User: Which surface of the plasmid stabilization protein from Sphingobacteriaceae does this antibody Fv cover?

Target: MKIKWNKLAVKQFLEITQYLEDNDLVNYAEKIEIRILSKINSLPNHLNTFQIDRLKKNNDGSFFAFEIDRYRISFRRINKEIRILRVRHSSRRPFTR

Starting antibody: VH: EVQLVQSGAEVKKPGASVKVSCKASGYGVSRYYIHWVRQAPGQGLEWIGYIVMIVDYTTYARKFQGRVTMTADTSTSTVYMELSSLRSEDTAVYYCARSDYVHPGRLDYWGQGTLVTVSS VL: DVQVTQSPSSLSASVGDRVTITCRSSQSVINEYGINVLSWYLHKPGKAPQLLIYEATNLESGVPDRFSGSGSGTDFTLTISSLQPEDFATYYCQQGIDDLITFGQGTKVEIK

The two are predicted to dock like this:
Amino acid sequence: MKIKWNKLAVKQFLEITQYLEDNDLVNYAEKIEIRILSKINSLPNHLNTFQIDRLKKNNDGSFFAFEIDRYRISFRRINKEIRILRVRHSSRRPFTR
Amino acid sequence: EVQLVQSGAEVKKPGASVKVSCKASGYGVSRYYIHWVRQAPGQGLEWIGYIVMIVDYTTYARKFQGRVTMTADTSTSTVYMELSSLRSEDTAVYYCARSDYVHPGRLDYWGQGTLVTVSS
Amino acid sequence: DVQVTQSPSSLSASVGDRVTITCRSSQSVINEYGINVLSWYLHKPGKAPQLLIYEATNLESGVPDRFSGSGSGTDFTLTISSLQPEDFATYYCQQGIDDLITFGQGTKVEIK
Repeated sequence: MKIKWNKLAVKQFLEITQYLEDNDLVNYAEKIEIRILSKINSLPNHLNTFQIDRLKKNNDGSFFAFEIDRYRISFRRINKEIRILRVRHSSRRPFTR
Repeated sequence: EVQLVQSGAEVKKPGASVKVSCKASGYGVSRYYIHWVRQAPGQGLEWIGYIVMIVDYTTYARKFQGRVTMTADTSTSTVYMELSSLRSEDTAVYYCARSDYVHPGRLDYWGQGTLVTVSS
Repeated sequence: DVQVTQSPSSLSASVGDRVTITCRSSQSVINEYGINVLSWYLHKPGKAPQLLIYEATNLESGVPDRFSGSGSGTDFTLTISSLQPEDFATYYCQQGIDDLITFGQGTKVEIK
């Protein structure tokens, strides 16, 4: 089972560390980066534990997601491939006054 | 400081493959875009593709799809570019160069270059 | 594929001259953030290319201010306000829209 990333997911993942570093959270950025990657890389070893992505419209049962520290990772399992689709903060935390 | 150090010159015969390495150093090296760019004698700069080391994501120029493979070893901060089915027109100096996702078209640090010679 | 074309292909100039090089892209290089993804490089034989200008107008740190970039969309210019002996080189423009890189064919600047 091969893991592949789409281009949007790569950019979103790199944005996480940049956002955290810009807010003086460098050590956390490194830790969350490792945790997300470790979880993604473990997915082929846990094929029967995937949780359906309930936020995906018209999900044919092949779209899944998990969450770490409010970061939601959306992926698809099709054929012999796991494709990482999105890596986003699961809720917006804009500066609101 | 960002540094990119490439492997030494190679001499190959037509039909062979070559694998050039680029060792990156500096803060956040695994998150760099590492580009490969070549220059054949008397020719301009030609982009081959890039790899994002931390997620092993690659994009190749259409001309090189099917002949180029880029890989990374994050434990040594090294990327590799392998070009197969070599021809005499693949004789060139091959450079690695970095960018980041904030400025993806800004190739600010370059390796020293690796001469690959393809001759009968 | 986005094509970029430089003009002229070569030129001869004297130390102290103002030099301009143009770059034309077959498509706009403005990204979704409104940024012109266009860079300029200097390349001398036996050396790695050196970045001069990025995002059309931004001078790279450590590059002399006699170099400047202008333009937007499809038409761009690199200007050397007063050519120095070390500026004898080949100059390349480079677009990077959608993370895909294309170099111009180069402009060789020769000192008379």

Expert: It covers a mostly helical face, where hydrophobic Trp5, Val10, Phe13, Leu14 and Leu37 lie beside charged Lys7, Lys11, Glu15, Glu21 and Glu33. Antibody residues carry VH or VL, target residues have no prefix, and numbering is sequential along each chain. All structures and effects here come from computational predictions of the interface, not measurements.

User: What is the expected affinity change for VH Tyr33 to Phe with VL Asp99 to Lys?

Expert: A large predicted decrease. Originally, VH Tyr33 rests against Leu14 and VL Asp99 forms a salt bridge with Lys11. The mutant cannot be placed reliably. Repulsion between lysines is plausible, though the lost hydroxyl may also matter.

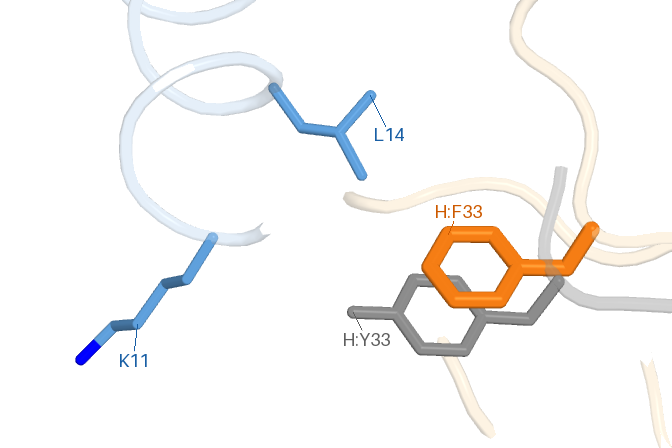
VH Tyr33 to Phe near Lys11 and Leu14, with the old side chain gray, the new one orange and target residues blue. Dashes in these pictures mark polar contacts in a single prediction; the text follows the consensus of the predictions, so the two can differ.

User: What are VH Ile54 to Asp and VL Asp99 to Tyr likely to do to binding?

Expert: Greatly diminish it, by prediction. VH Ile54 starts against Phe13, Glu33 and Leu37, and no dependable pose emerges afterward. A carboxylate probably suits that greasy, partly acidic patch poorly, while tyrosine cannot preserve the Lys11 salt bridge.

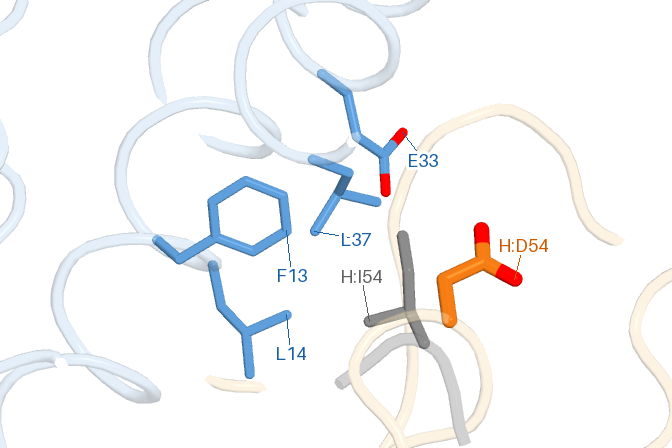
VH Ile54 to Asp near Phe13, Glu33 and Leu37.

User: If VH Tyr101 to His and VL Tyr33 to Asn were the only differences, would binding remain the same?

Expert: No, predicted binding increases, and this becomes the working design. In CDR-H3, VH His101 keeps the tyrosine's contacts with Leu14, Glu15 and Gln18. VL Tyr33 grazes Glu15, whereas its replacement has no lasting contact. These contacts don't explain the gain or show which substitution supplies it.

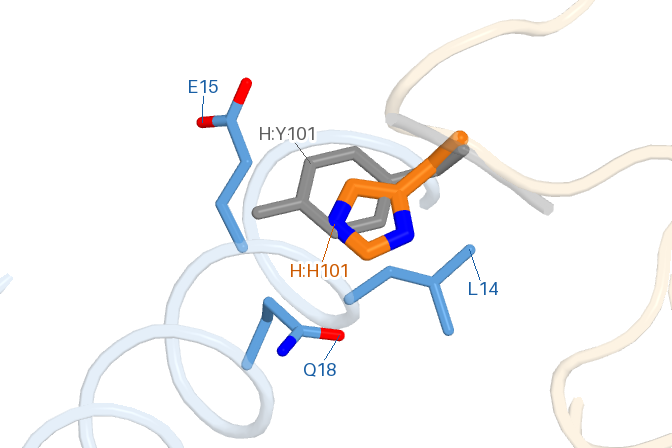
VH Tyr101 to His beside Leu14, Glu15 and Gln18.

User: What affinity change is expected from VH Arg31 to Tyr with VH Ile54 to Pro?

Expert: A large computed decrease. VH Tyr31 still meets Leu14 and Thr17 but lacks the arginine's salt bridges to Glu21 and Glu33. VH Pro54 only brushes Leu37, and VH Tyr27 loses Glu21. New contacts elsewhere, including a VH Ser30 hydrogen bond to Glu21, apparently cannot compensate.

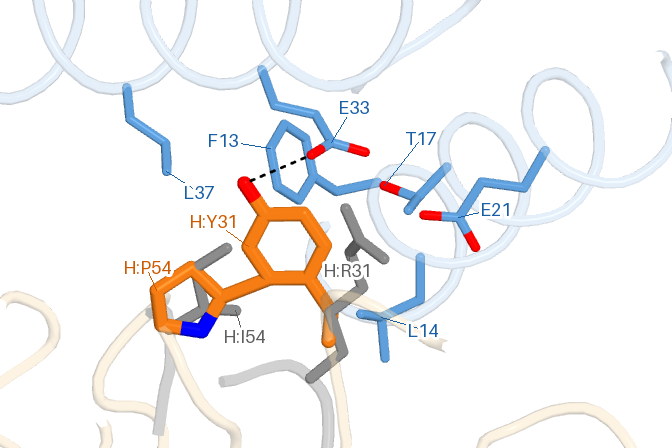
VH Arg31 to Tyr and VH Ile54 to Pro near Leu14, Glu21, Glu33 and Leu37.

User: How are VH Tyr33 to Leu and VH Tyr57 to Trp likely to affect binding?

Expert: They are predicted to weaken it sharply. VH Leu33 loses the Leu14 contact, while VH Trp57 retains Trp5, Lys7 and Val10 and adds Asn6. VH Val52 shifts from Val10 to Leu14. Disturbed packing may be responsible, but neither substitution is isolated.

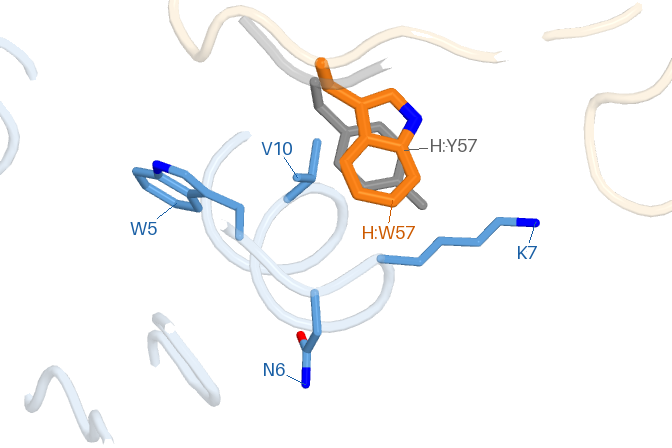
VH Tyr57 to Trp beside Trp5, Asn6, Lys7 and Val10.

User: With only VH Ile54 to Leu and VH Tyr57 to Leu, would binding stay the same?

Expert: No, modelled binding decreases. VH Leu54 adds Phe13 to the Glu33 and Leu37 contacts, but VH Leu57 keeps only Val10, which VH Val52 loses. The losses along CDR-H2 may outweigh the addition.

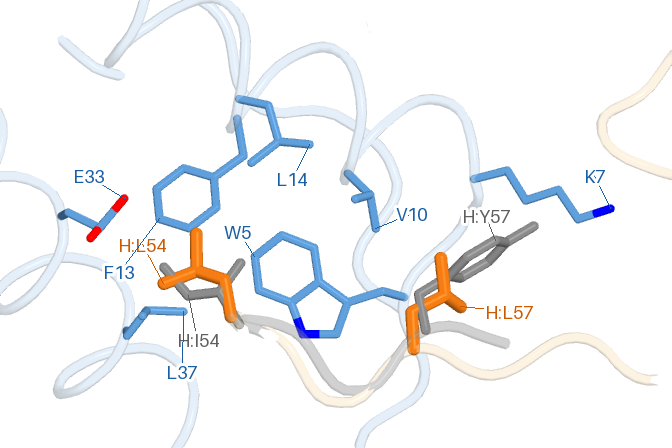
VH Ile54 to Leu and VH Tyr57 to Leu near Trp5, Val10, Phe13 and Leu37.

User: What is the expected affinity change for VH Tyr57 to Ile alone?

Expert: A large predicted drop. Isoleucine retains Trp5 but gives up Lys7 and Val10. Its branching close to the backbone may fit this site poorly.

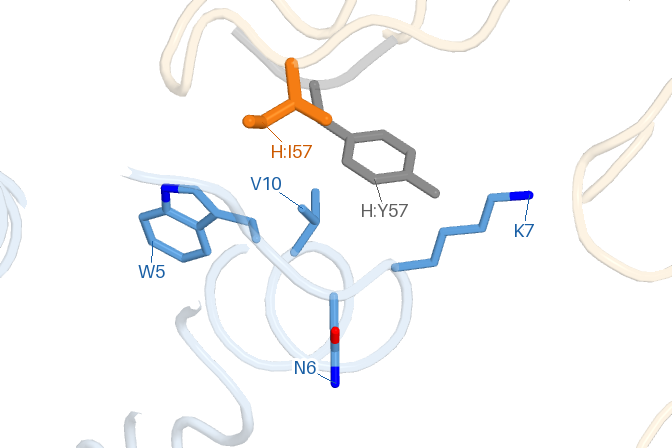
VH Tyr57 to Ile beside Trp5, Lys7 and Val10.

User: What are VH Tyr50 to Lys and VH Val55 to Ala likely to do?

Expert: Greatly diminish predicted binding. Beforehand, VH Tyr50 skims Lys7 and VH Val55 nestles against Trp5, Val10 and Phe13. The mutant's placement is uncertain, but alanine could underfill that hydrophobic patch and lysine could repel Lys7.

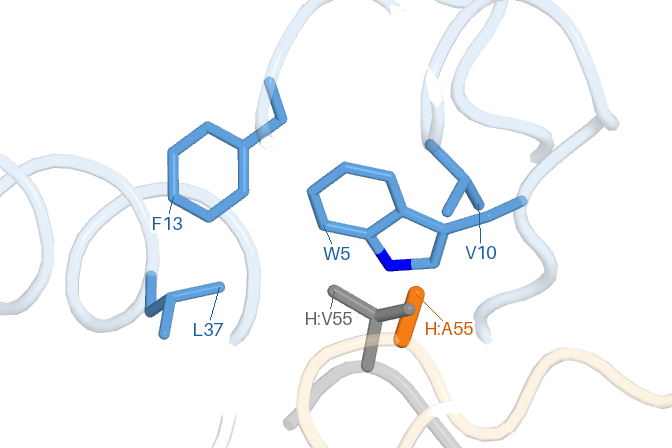
VH Val55 to Ala near Trp5, Val10 and Phe13.

User: Would binding hold steady with just VH Arg31 to Val and VH Ile54 to Thr?

Expert: No, it is predicted to fall steeply. VH Val31 keeps only Leu14, forfeiting the glutamate salt bridges, and the more polar VH Thr54 merely grazes its patch. VH Tyr27 again loses Glu21, suggesting that the arginine may help position CDR-H1.

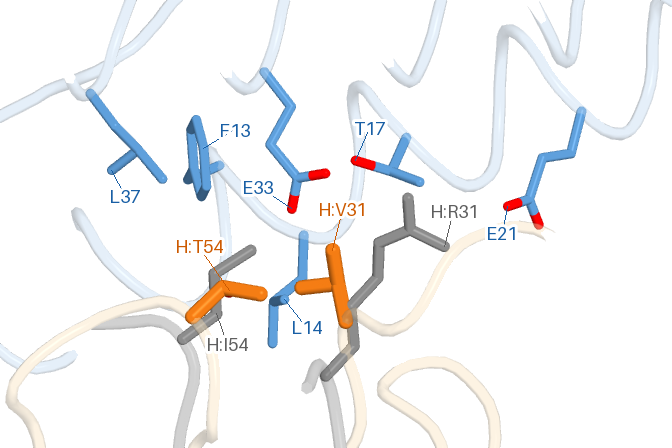
VH Arg31 to Val and VH Ile54 to Thr near Leu14, Glu21, Glu33 and Leu37.

User: What affinity change is expected for VH Ile54 to Val?

Expert: None to speak of in the prediction, so the working design keeps isoleucine. Valine trades Leu37 for Phe13 and still meets Glu33. That glutamate loses its salt bridge with VH Arg31 but gains a hydrogen bond from VH Ser30, perhaps an even exchange.

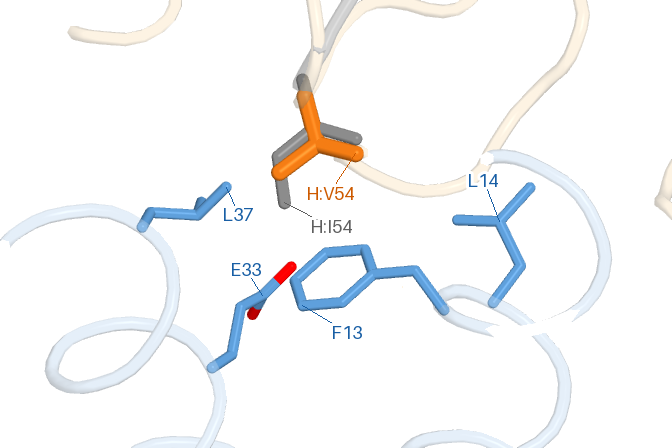
VH Ile54 to Val beside Phe13, Glu33 and Leu37.

User: What's VH Tyr57 to Ile plus VH His101 to Ile likely to do?

Expert: Reduce computed binding greatly. VH Ile57 again holds only Trp5, while VH Ile101 keeps Leu14 and Gln18 and swaps Glu15 for Lys11. The first substitution is already costly alone, so the second's effect is unclear.

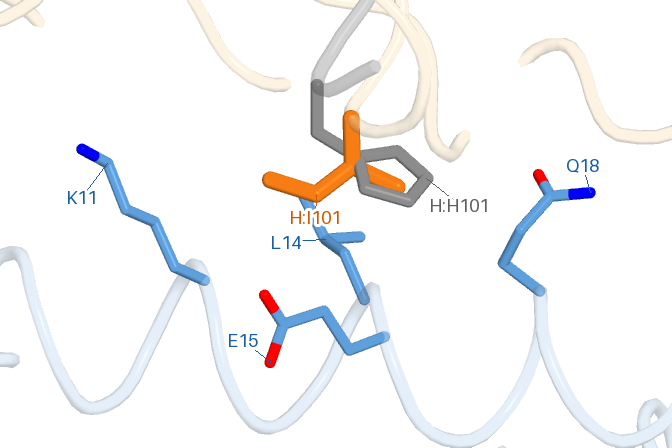
VH His101 to Ile among Lys11, Leu14, Glu15 and Gln18.

User: If VH Pro104 to Val were the only difference, would binding remain the same?

Expert: No, predicted binding increases, and the substitution joins the working design. Proline has no persistent target contact; valine just brushes Lys11, while VH Tyr33 eases off Leu14. These contacts explain little, though removing proline's backbone constraint might let CDR-H3 settle better.

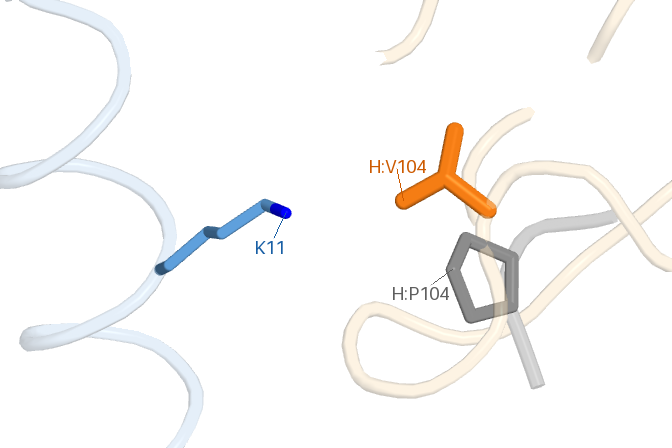
VH Pro104 to Val near Lys11.

User: What is the expected affinity change for VH Tyr33 to His with VH Val55 to Ser?

Expert: A large predicted loss. VH Tyr33 now lightly touches Val10, Lys11 and Leu14, and the mutant yields no trustworthy pose. Serine is plausibly too small and polar to replace valine against Trp5, Val10 and Phe13, although histidine may contribute.

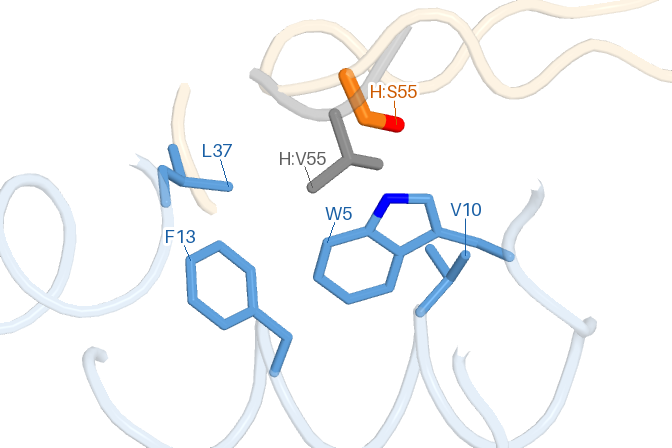
VH Val55 to Ser, laid onto the working design's pose, near Trp5, Val10 and Phe13.

User: How are VH Tyr33 to Asp and VH Ile54 to Tyr likely to affect binding?

Expert: They are expected to diminish it severely. Without a reliable pose, the reasons are conjecture: aspartate brings charge near Val10 and Leu14, and tyrosine may crowd the isoleucine's place against Glu33 and Leu37.

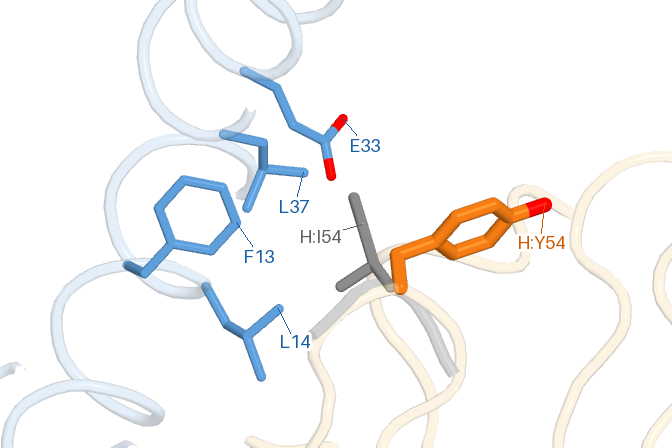
VH Ile54 to Tyr near Phe13, Glu33 and Leu37.

User: Would binding be unchanged with only VH Val52 to Gly and VH Val102 to His?

Expert: No, modelled binding drops greatly. VH Val52 leans on Val10, while VH Val102 has no stable contact in the working design. The mutant's arrangement is unresolved. Glycine could remove packing and loosen CDR-H2, and histidine's bulk might also interfere.

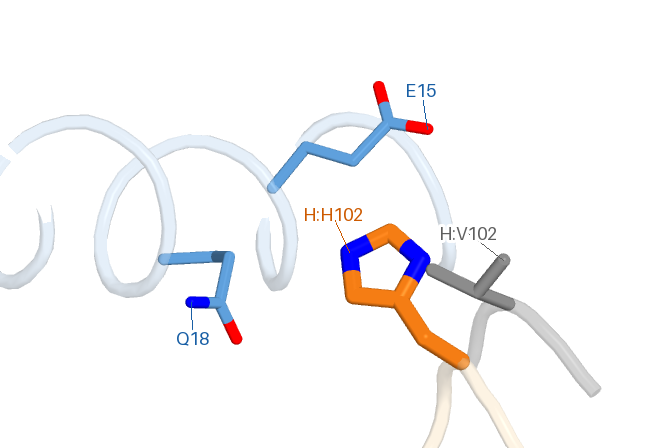
VH Val102 to His near Glu15 and Gln18.

User: What affinity change is expected for VH Ser30 to Thr?

Expert: Essentially none is predicted, and serine stays. Neither side chain consistently reaches the target from this CDR-H1 position, so the added methyl group probably has little to act on.

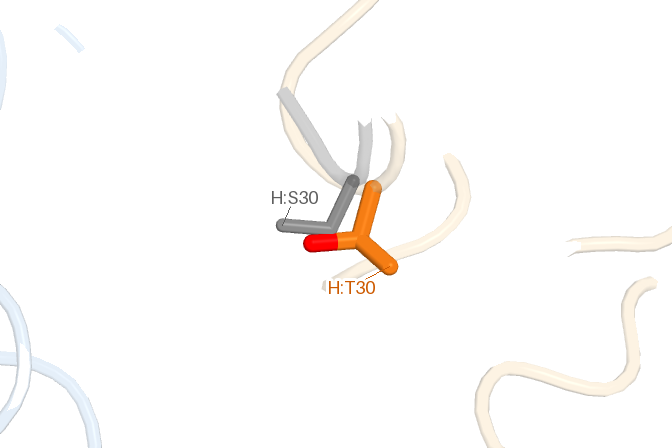
VH Ser30 to Thr, with no target residue close enough to draw.

User: What are VH Tyr57 to Ser and VL Val37 to Leu likely to do?

Expert: Enhance predicted binding, so both enter the working design. VH Ser57 only skims Trp5 and Val10, surrendering the ring's packing, and VL position 37 has no steady contact before or after. VH His101 gains Lys11. Serine may fit where branched side chains don't, or leucine may help indirectly; the contacts don't settle it.

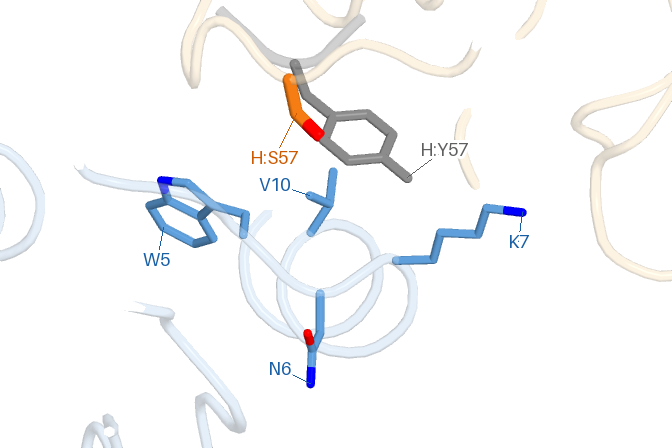
VH Tyr57 to Ser beside Trp5, Lys7 and Val10.

User: With just VH Arg31 to Lys and VH His101 to Gly, would binding remain the same?

Expert: No, computed binding decreases greatly. VH Lys31 preserves the salt bridges but loses Thr17, and VH Tyr27 stops packing against Glu21. VH Gly101 only grazes Lys11 and Leu14, lacking histidine's packing and hydrogen bond to Glu15. That vacancy is a plausible cause, though lysine may share responsibility.

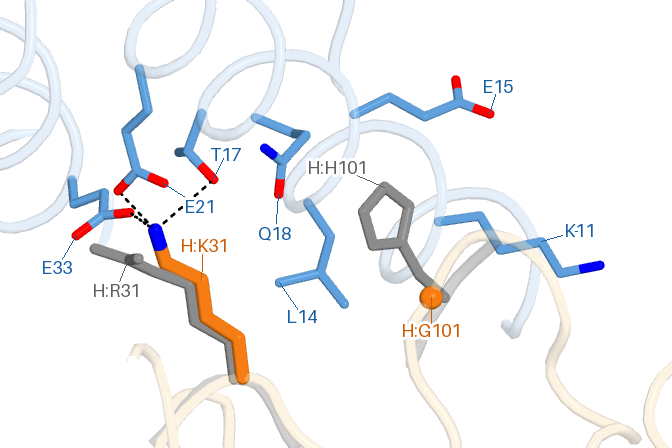
VH Arg31 to Lys and VH His101 to Gly near Leu14, Glu15, Glu21 and Glu33.

User: Which design comes out best, and what does this target want?

Expert: The best carries VH Tyr57 to Ser, VH Tyr101 to His, VH Pro104 to Val, VL Tyr33 to Asn and VL Val37 to Leu. It is predicted to bind far better than the start, with a confidently modelled interface.

Final antibody: VH: EVQLVQSGAEVKKPGASVKVSCKASGYGVSRYYIHWVRQAPGQGLEWIGYIVMIVDSTTYARKFQGRVTMTADTSTSTVYMELSSLRSEDTAVYYCARSDHVHVGRLDYWGQGTLVTVSS VL: DVQVTQSPSSLSASVGDRVTITCRSSQSVINENGINLLSWYLHKPGKAPQLLIYEATNLESGVPDRFSGSGSGTDFTLTISSLQPEDFATYYCQQGIDDLITFGQGTKVEIK

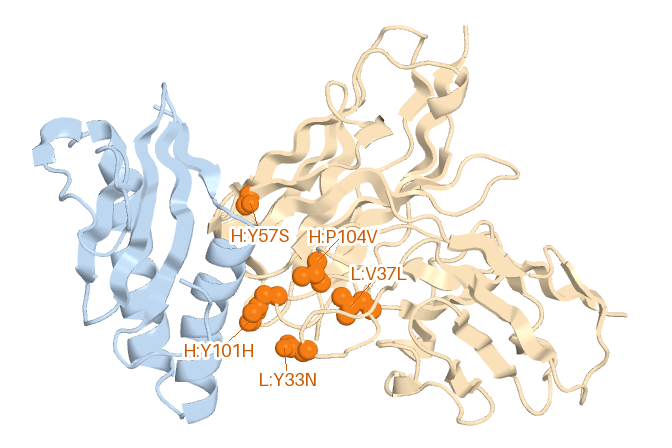
The final complex, with the target pale blue, the antibody pale orange and substituted side chains as orange spheres.

The predictions favor compact hydrophobic side chains at VH positions 52, 54 and 55, covering Trp5, Val10, Phe13 and Leu37; isoleucine and valine serve similarly at VH 54. Around them, VH Arg31 pairs with Glu21 and Glu33, VH Tyr27 hydrogen-bonds to Glu21, and VH His101 spans Lys11, Leu14, Glu15 and Gln18. Acidic VL Asp99 pairs with Lys11, and VL Asp98 makes a backbone hydrogen bond with Lys7. Valine is preferred over proline at VH 104, and serine works at VH 57, at least alongside VL Leu37.

They disfavor isoleucine at VH 57. Paired substitutions also suggest avoiding smaller residues at VH 52 and 55, polar, aromatic or proline residues at VH 54, glycine at VH 101, and replacement of VH Arg31, VH Tyr33 or VL Asp99, although their individual costs remain uncertain.